Side-chain replacements in a nanobody against thioredoxin

Thioredoxin, the target: MAIVKATDQSFSAETSEGVVLADFWAPWCGPCKMIAPVLEELDQEMGDKLKIVKIDVDENQETAGKYGVMSIPTLLVLKDGEVVETSVGFKPKEALQELVNKHL

The starting nanobody (VHH): EVQLLESGGGEVQPGGSLRLSCAASGFTLSDYGAHWYRQAPGKQREWVSTIKSDGETYYASSVKGRFTISRDNAKNTLYLQMSSLRAEDTAVYYCAKYAHYPDDDFFAFYWGQGTLVTVKP

Predicted complex (target, then binder):
């Protein structure tokens, strides 16, 4: 399953079902860019159980505000549209995997 | 060291115009996305407009067509040109950006002190 780009218009629909890892990022954010290869690895390893969504906060401030995302990088784990975990800052693959596994 | 200082607020009649300024120091404004927010009395802060590092602009539906965000890179200053002002535009206006916290290597939202805009009925 490919990593999905979401917007203010699509985020709710893209995150409404199953377990979703949502990455709030910006292009100028170094630690956000360090997470990108981690997400590719998670997608390869868990892609049939986990949907990964990326959303640029500079383009999508309404969604960032709605979910209370005040810092980046922030990753949210959503289950059936509800936030069940919040992770702020860079985290290695194993830490993100543990967060996601709690809700599979 | 990051500072954002808003100015240009004041009282205007409905249909009037104001230009808000946000002087930035401690960073290069054009390297980041920069935002305007506002907070009306008794309400939560709401997003108004964004200019991205590449210059692309975005607006909340309530202000689109009436407000224009811009920046002057030489002066390191963000602007919000407001026109066709209405009573519901009365609020404290803030400029904001994600500021770097190097010890934890993340960016968190940083706000200026705000400038009050009052549109008299």

Residues are numbered sequentially along each chain, not by an antibody scheme. All structures were computer models, and the effects on binding were predicted from them rather than measured.

The site had two characters. One side was largely nonpolar, made of target Trp28, Cys29, Pro31 and the Met70 to Ile72 loop. There, CDR3 residues Phe107 and Phe109 made backbone-to-backbone hydrogen bonds with target Ile72 and Met70, while binder Tyr32, Tyr98 and Phe107 gathered around target Trp28. The other side was a polar helical stretch bearing Asp58, Glu59, Gln61 and Glu62, met mainly by CDR1, CDR2 and the framework.

1. F106I with F109L was predicted to benefit binding. In CDR3, Phe106 had rested on target Ser71, whereas isoleucine reached target Val88, a natural partner for an aliphatic side chain. Binder Leu109 kept the backbone bond to target Met70 but lost the ring's packing there. The nonpolar pairing at 106 may have helped, though neither replacement was tested alone. This mutant became the working design.

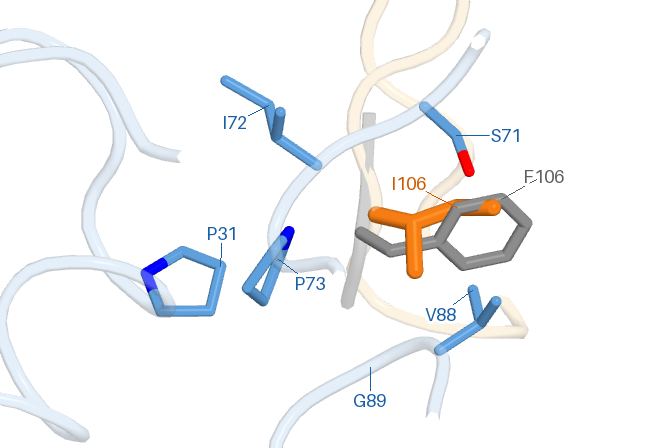
F106I near target Ser71, Pro73 and Val88, with the old side chain gray, the new one orange and target residues blue. Here and below, any dashes link polar atoms that lie close in one sampled model; the text counts only contacts that most of the models share.

2. With Y32N and D105I, the complex was expected to be far less stable. Tyr32 in CDR1 had lain against target Trp28, and Asp105 in CDR3 against target Pro31. The mutant could not be placed reliably, so its contacts were unknown. Losing an aromatic neighbor for the tryptophan was one plausible cost. Neither replacement was kept.

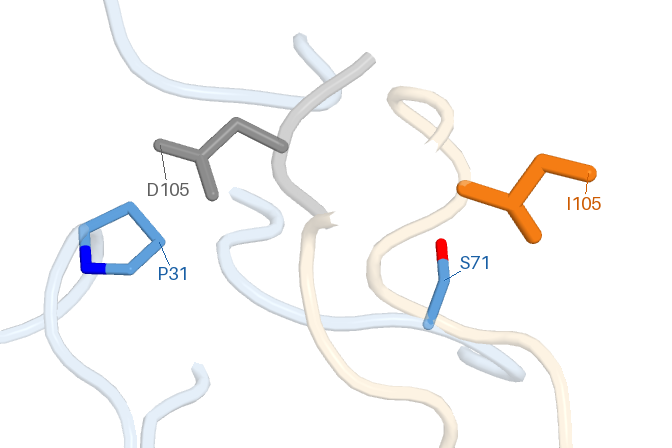
D105I laid onto the working design's pose, beside target Pro31 and Ser71.

3. For D105E with F107L, the computed verdict was a severely impaired binder. Binder Phe107 had covered target Trp28, Cys29 and Pro31, with Asp105 also against that proline. No dependable arrangement emerged for the mutant, and it was dropped. Leucine may have been a poor substitute for a broad, flat ring, although the longer acid could have contributed.

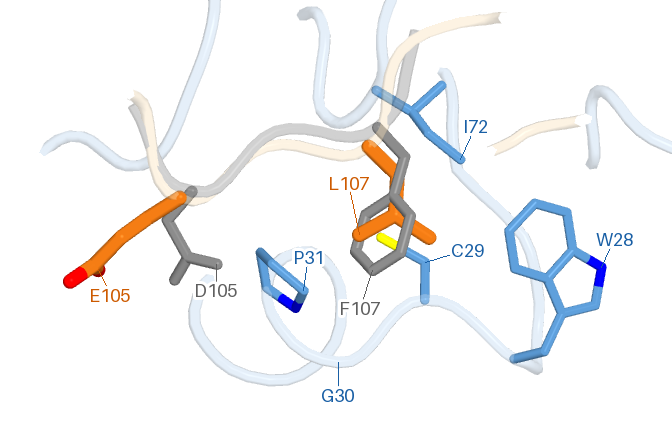
F107L and D105E against target Trp28 to Pro31 and Ile72.

4. D103E with F107Y was beneficial for modelled binding. Binder Tyr107 preserved the ring's contacts with target Trp28, Cys29 and Pro31 and the backbone bond to Ile72. CDR3 position 103 had no consistent partner before or after. The site evidently had room for a hydroxyl, but the contacts did not explain the gain. Both replacements joined the working design.

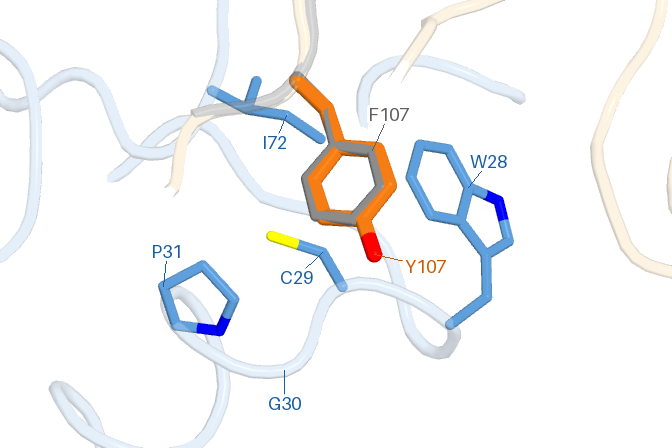
F107Y with target Trp28, Cys29, Pro31 and Ile72.

5. Adding G33A and Y101D gave a complex predicted to be less stable. Gly33 in CDR1 had hydrogen-bonded through its backbone to target Asp58, which alanine merely leaned on. Binder His35 also lost its hydrogen bond and packing with that aspartate, and binder Tyr32 left target Trp28. CDR3 position 101 made no lasting contact either way, so the likelier cause was the added methyl crowding a close approach. The working design stayed unchanged.

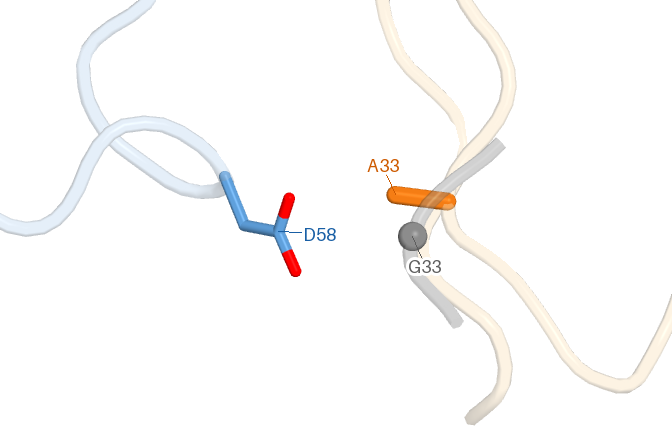
G33A beside target Asp58.

6. The G33A and D105N mutant was, by prediction, an impaired binder and was set aside. Binder Asn105 met target Pro31 as the aspartate had, and binder Tyr98 gained contact with target Ile72. However, the CDR1 hydrogen bonds to target Asp58 vanished again, along with the Tyr32 contact. The same damage with a different companion pointed toward the alanine.

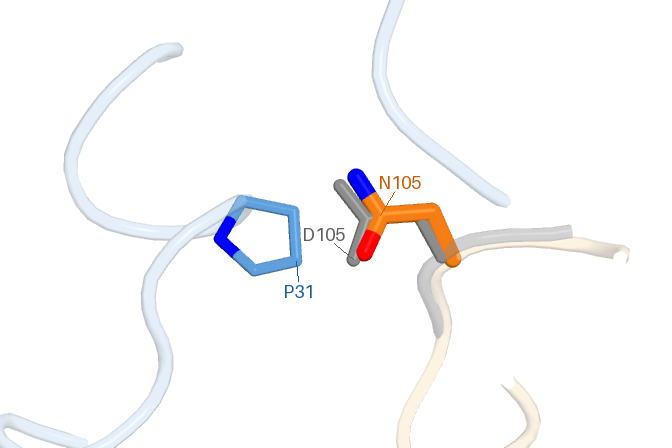
D105N beside target Pro31.

7. G33A with K52L was computed to be detrimental to binding. Lys52 in CDR2 had formed a salt bridge with target Glu59, while leucine lay against target Asp58 instead. CDR1 shed the same contacts as in the other Ala33 mutants, so the decline could not be pinned on the missing salt bridge. The pair was not retained.

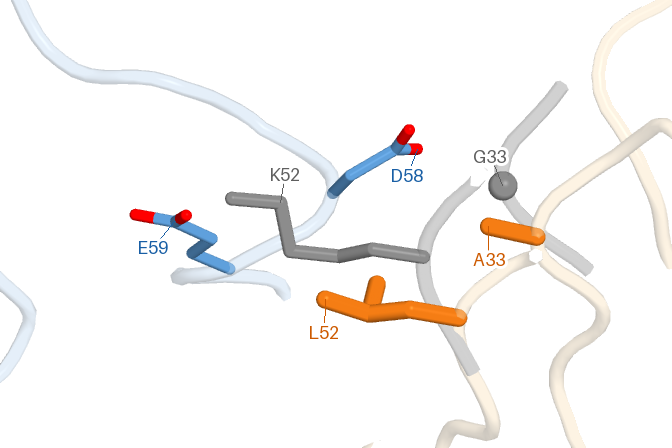
K52L and G33A with target Asp58 and Glu59.

8. With Y58F and Y107W, the expected stability of the complex fell. Binder Phe58 still rested on target Glu59. Binder Trp107 kept its backbone bond but exchanged packing on target Pro31 for Ile72, and across the interface binder Gly33 and His35 let go of target Asp58. The larger ring may have shifted the whole nanobody, though the lost hydroxyl in CDR2 was not excluded. Both were discarded.

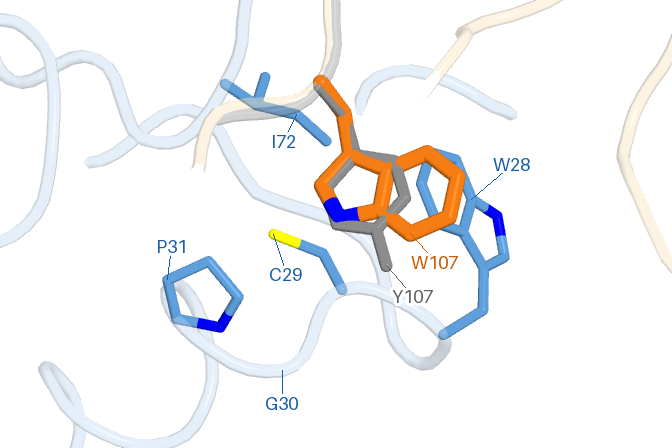
Y107W among target Trp28, Cys29, Pro31 and Ile72.

9. The prediction for K52L with Y107G was a greatly impaired binder. No trustworthy complex was obtained, and the mutant went no further. Besides giving up the lysine that paired with target Glu59, it left no side chain at 107 to cover target Trp28, Cys29 and Pro31. Glycine's flexibility may also have loosened the backbone that bonded to target Ile72.

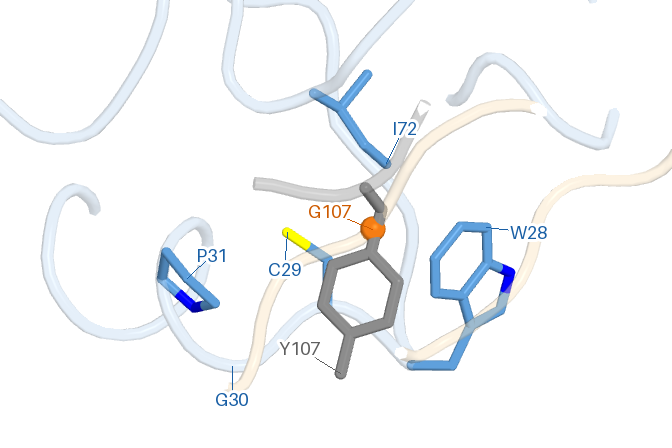
Y107G facing target Trp28 to Pro31 and Ile72.

10. D31M with H35Y was detrimental to predicted binding. In CDR1, Asp31 had only grazed target Trp28, and methionine found no regular partner. Binder Tyr35 still hydrogen-bonded to target Asp58 and touched Gln61, but stopped packing on the aspartate, and the backbone bond from binder Gly33 disappeared. Tyrosine was probably too long for this snug spot. Neither replacement was adopted.

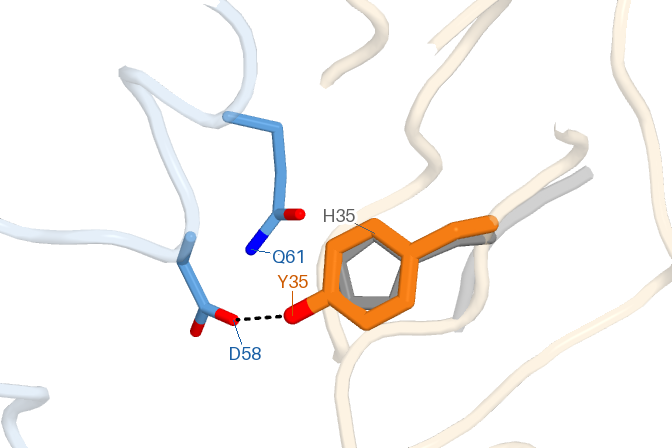
H35Y with target Asp58 and Gln61.

11. Given Y98I and A108M, the complex was modelled as much less stable. Binder Tyr98 had spanned both sides of the site, contacting target Trp28 and Val57 and hydrogen-bonding to Gln61. Isoleucine offered neither ring nor hydroxyl, and methionine added bulk where binder Ala108 had met target Ser71. Either could explain why the mutant had no convincing placement, and it was dropped.

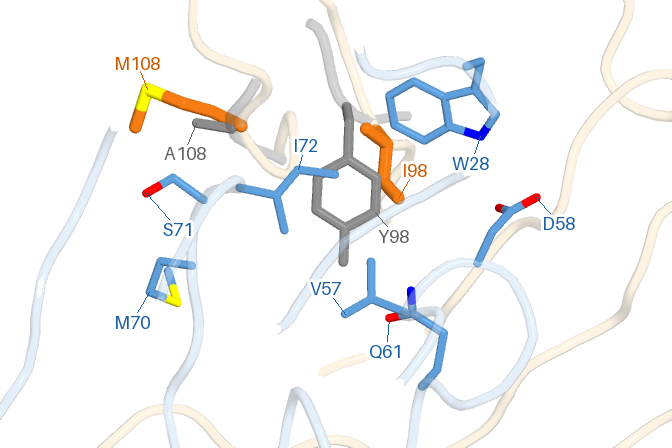
Y98I and A108M near target Trp28, Val57, Gln61 and Ser71.

12. For G33I with Y107A, the computed verdict was a far poorer binder. Binder Ala107 held the backbone bond to target Ile72 and still touched Trp28, but no longer reached Cys29 or Pro31. Binder Ile33 pressed on target Asp58, with the same CDR1 losses as alanine. A new hydrogen bond from binder Ser61 to target Glu62 apparently could not offset damage on both sides. The working design stood.

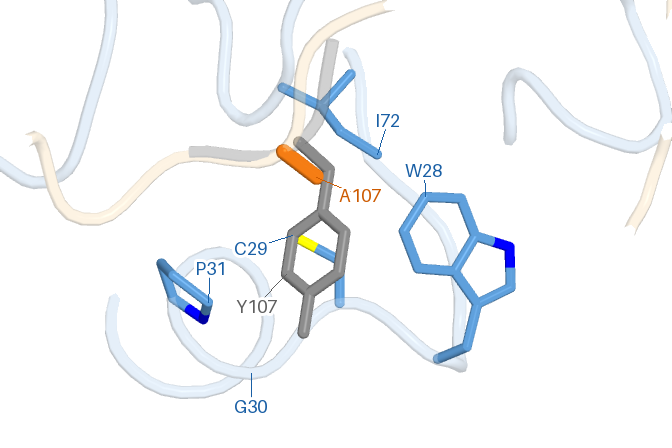
Y107A with target Trp28, Cys29, Pro31 and Ile72.

13. G33P with L109A was predicted to be highly detrimental. Binder Pro33 touched target Trp28 and Asp58, but proline has no backbone NH to donate, and the usual CDR1 contacts were lost. Binder Ala109 retained the backbone bond to target Met70 without packing against it. The Ser61 contact between binder and target Glu62 reappeared as a backbone hydrogen bond, seemingly to little effect. Neither replacement was kept.

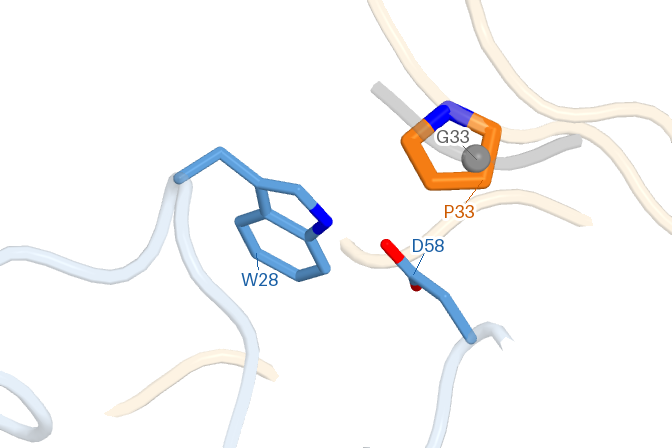
G33P beside target Trp28 and Asp58.

14. With Y98G and Y107E, a far less stable complex was expected. Both of these CDR3 rings had bordered target Trp28, and the mutant lacking them had no credible binding geometry. Glycine presumably left a hollow, while glutamate brought charge to a nonpolar surface. The pair was rejected.

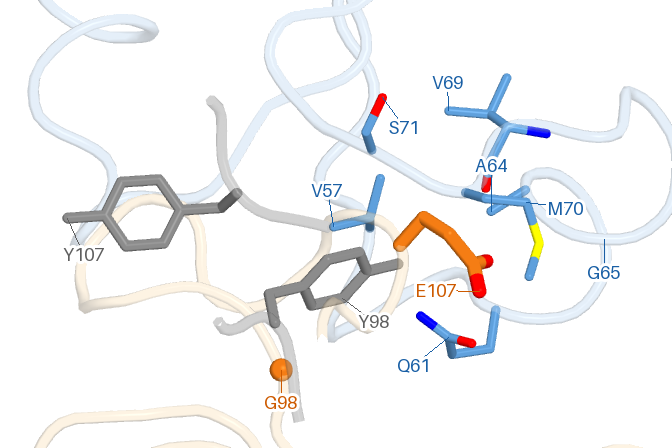
Y107E and Y98G laid onto the working design's pose, near target Val57, Gln61, Met70 and Ser71.

15. The K52L and Y58K mutant was, by prediction, an improved binder. Binder Leu52 gave up the salt bridge but lay against target Asp58 and Glu59. Binder Lys58 kept the tyrosine's contact with that glutamate and added a hydrogen bond to its backbone. The like-charge approach of binder Glu56 to target Glu59 also disappeared. Elsewhere, binder Tyr37 gained packing on target Gln61, and binder Tyr107 slipped off target Pro31. Relocating the lysine plausibly improved the fit while keeping a positive charge near the acidic helix. Both replacements entered the working design.

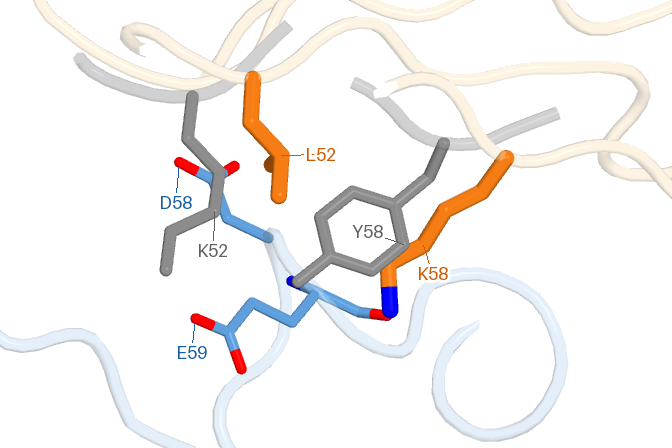
K52L and Y58K against target Asp58 and Glu59.

16. Y98S with I106Q was strongly detrimental to computed binding. The mutant's position on the target was unresolved, and it was not carried on. Serine was probably too short to replace the tyrosine at target Trp28, Val57 and Gln61. Glutamine also made binder position 106 polar where it had brushed target Ile72, Pro73, Val88 and their neighbors.

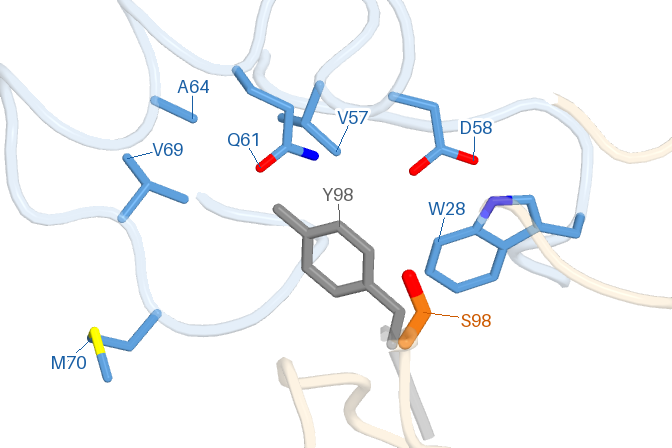
Y98S near target Trp28, Val57, Asp58 and Gln61.

17. Once G33P and E56T were added, the complex was predicted to be much less stable. CDR2 position 56 had no persistent contact in either form. With proline, binder positions 33 and 35 again lost their hydrogen bonds to target Asp58, and binder Tyr32 left target Trp28. That seemed to outweigh new packing of binder Ile106 on target Val88 and binder Tyr107 on target Pro31. The mutant was dropped.

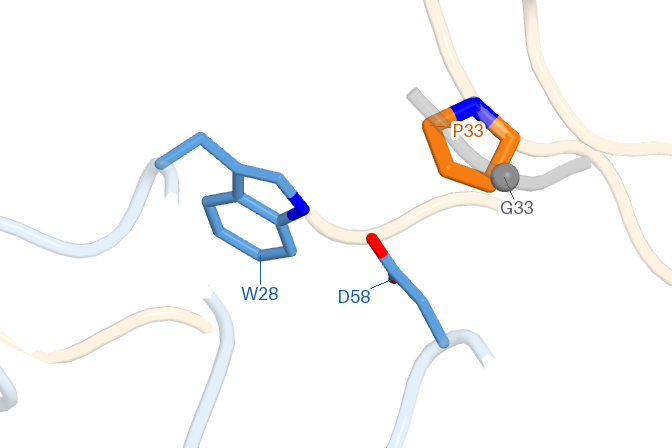
G33P with target Trp28 and Asp58.

18. For G33P with Y107F, the modelled verdict was a badly impaired binder. Binder Phe107 made the same contacts as in the starting design, and binder Ile106 reached target Val88. CDR1 showed its familiar losses at target Asp58 and Trp28, making proline the stronger suspect. The working design was unchanged.

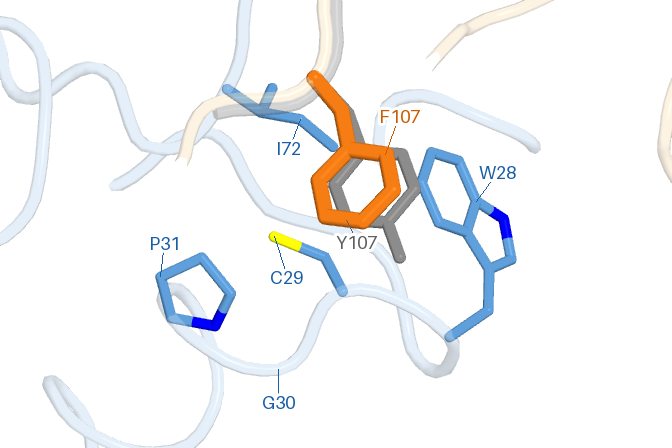
Y107F beside target Trp28 to Pro31 and Ile72.

19. G33P with L52K was predicted to harm binding greatly. Binder Lys52 restored the salt bridge to target Glu59, but binder Glu56 again sat near that like charge. Binder Ile106 and Leu109 gained packing on target Val88 and Met70, respectively. Binder Pro33 only skimmed target Asp58, and the recurring CDR1 losses appeared to dominate. Neither replacement was kept.

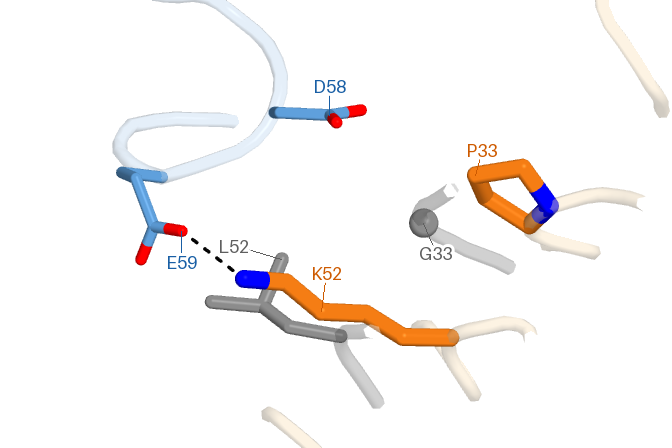
L52K and G33P near target Asp58 and Glu59.

The best design overall was mutant 15, carrying K52L, Y58K, D103E, F106I, F107Y and F109L. It was predicted to bind far better than the start, and its interface was modelled with confidence.

Its sequence: EVQLLESGGGEVQPGGSLRLSCAASGFTLSDYGAHWYRQAPGKQREWVSTILSDGETKYASSVKGRFTISRDNAKNTLYLQMSSLRAEDTAVYYCAKYAHYPEDDIYALYWGQGTLVTVKP

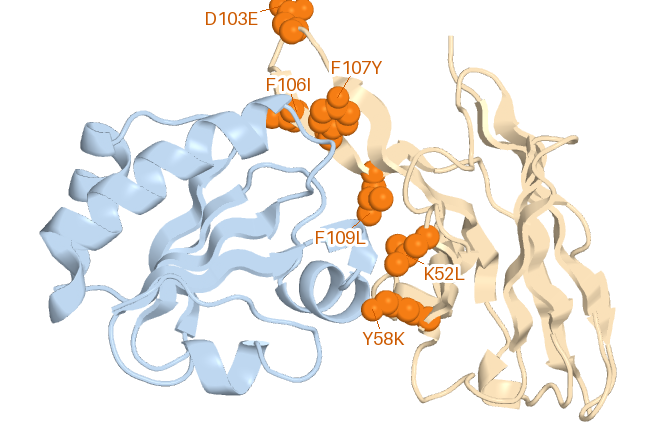
The final complex, with thioredoxin pale blue, the nanobody pale orange and side chains that differ from the start as orange spheres.

Because replacements came in pairs, the preferences at single positions remained inferences. On the nonpolar side, the predictions favored aromatic rings around target Trp28: binder Tyr32, Tyr98, and tyrosine or phenylalanine at 107. They also favored backbone bonds from binder 107 and 109 to target Ile72 and Met70, with aliphatic side chains acceptable at 106 and 109.

On the polar side, they favored binder Gly33 and His35 close against target Asp58, framework Tyr37 and Trp47 at target Gln61, and binder Leu52 together with Lys58 at target Glu59. They argued against adding a side chain at binder position 33, enlarging 35, removing the ring at 98 or 107, and probably tryptophan at 107. Contacts gained elsewhere never made up for losing the CDR1 hydrogen bonds to target Asp58.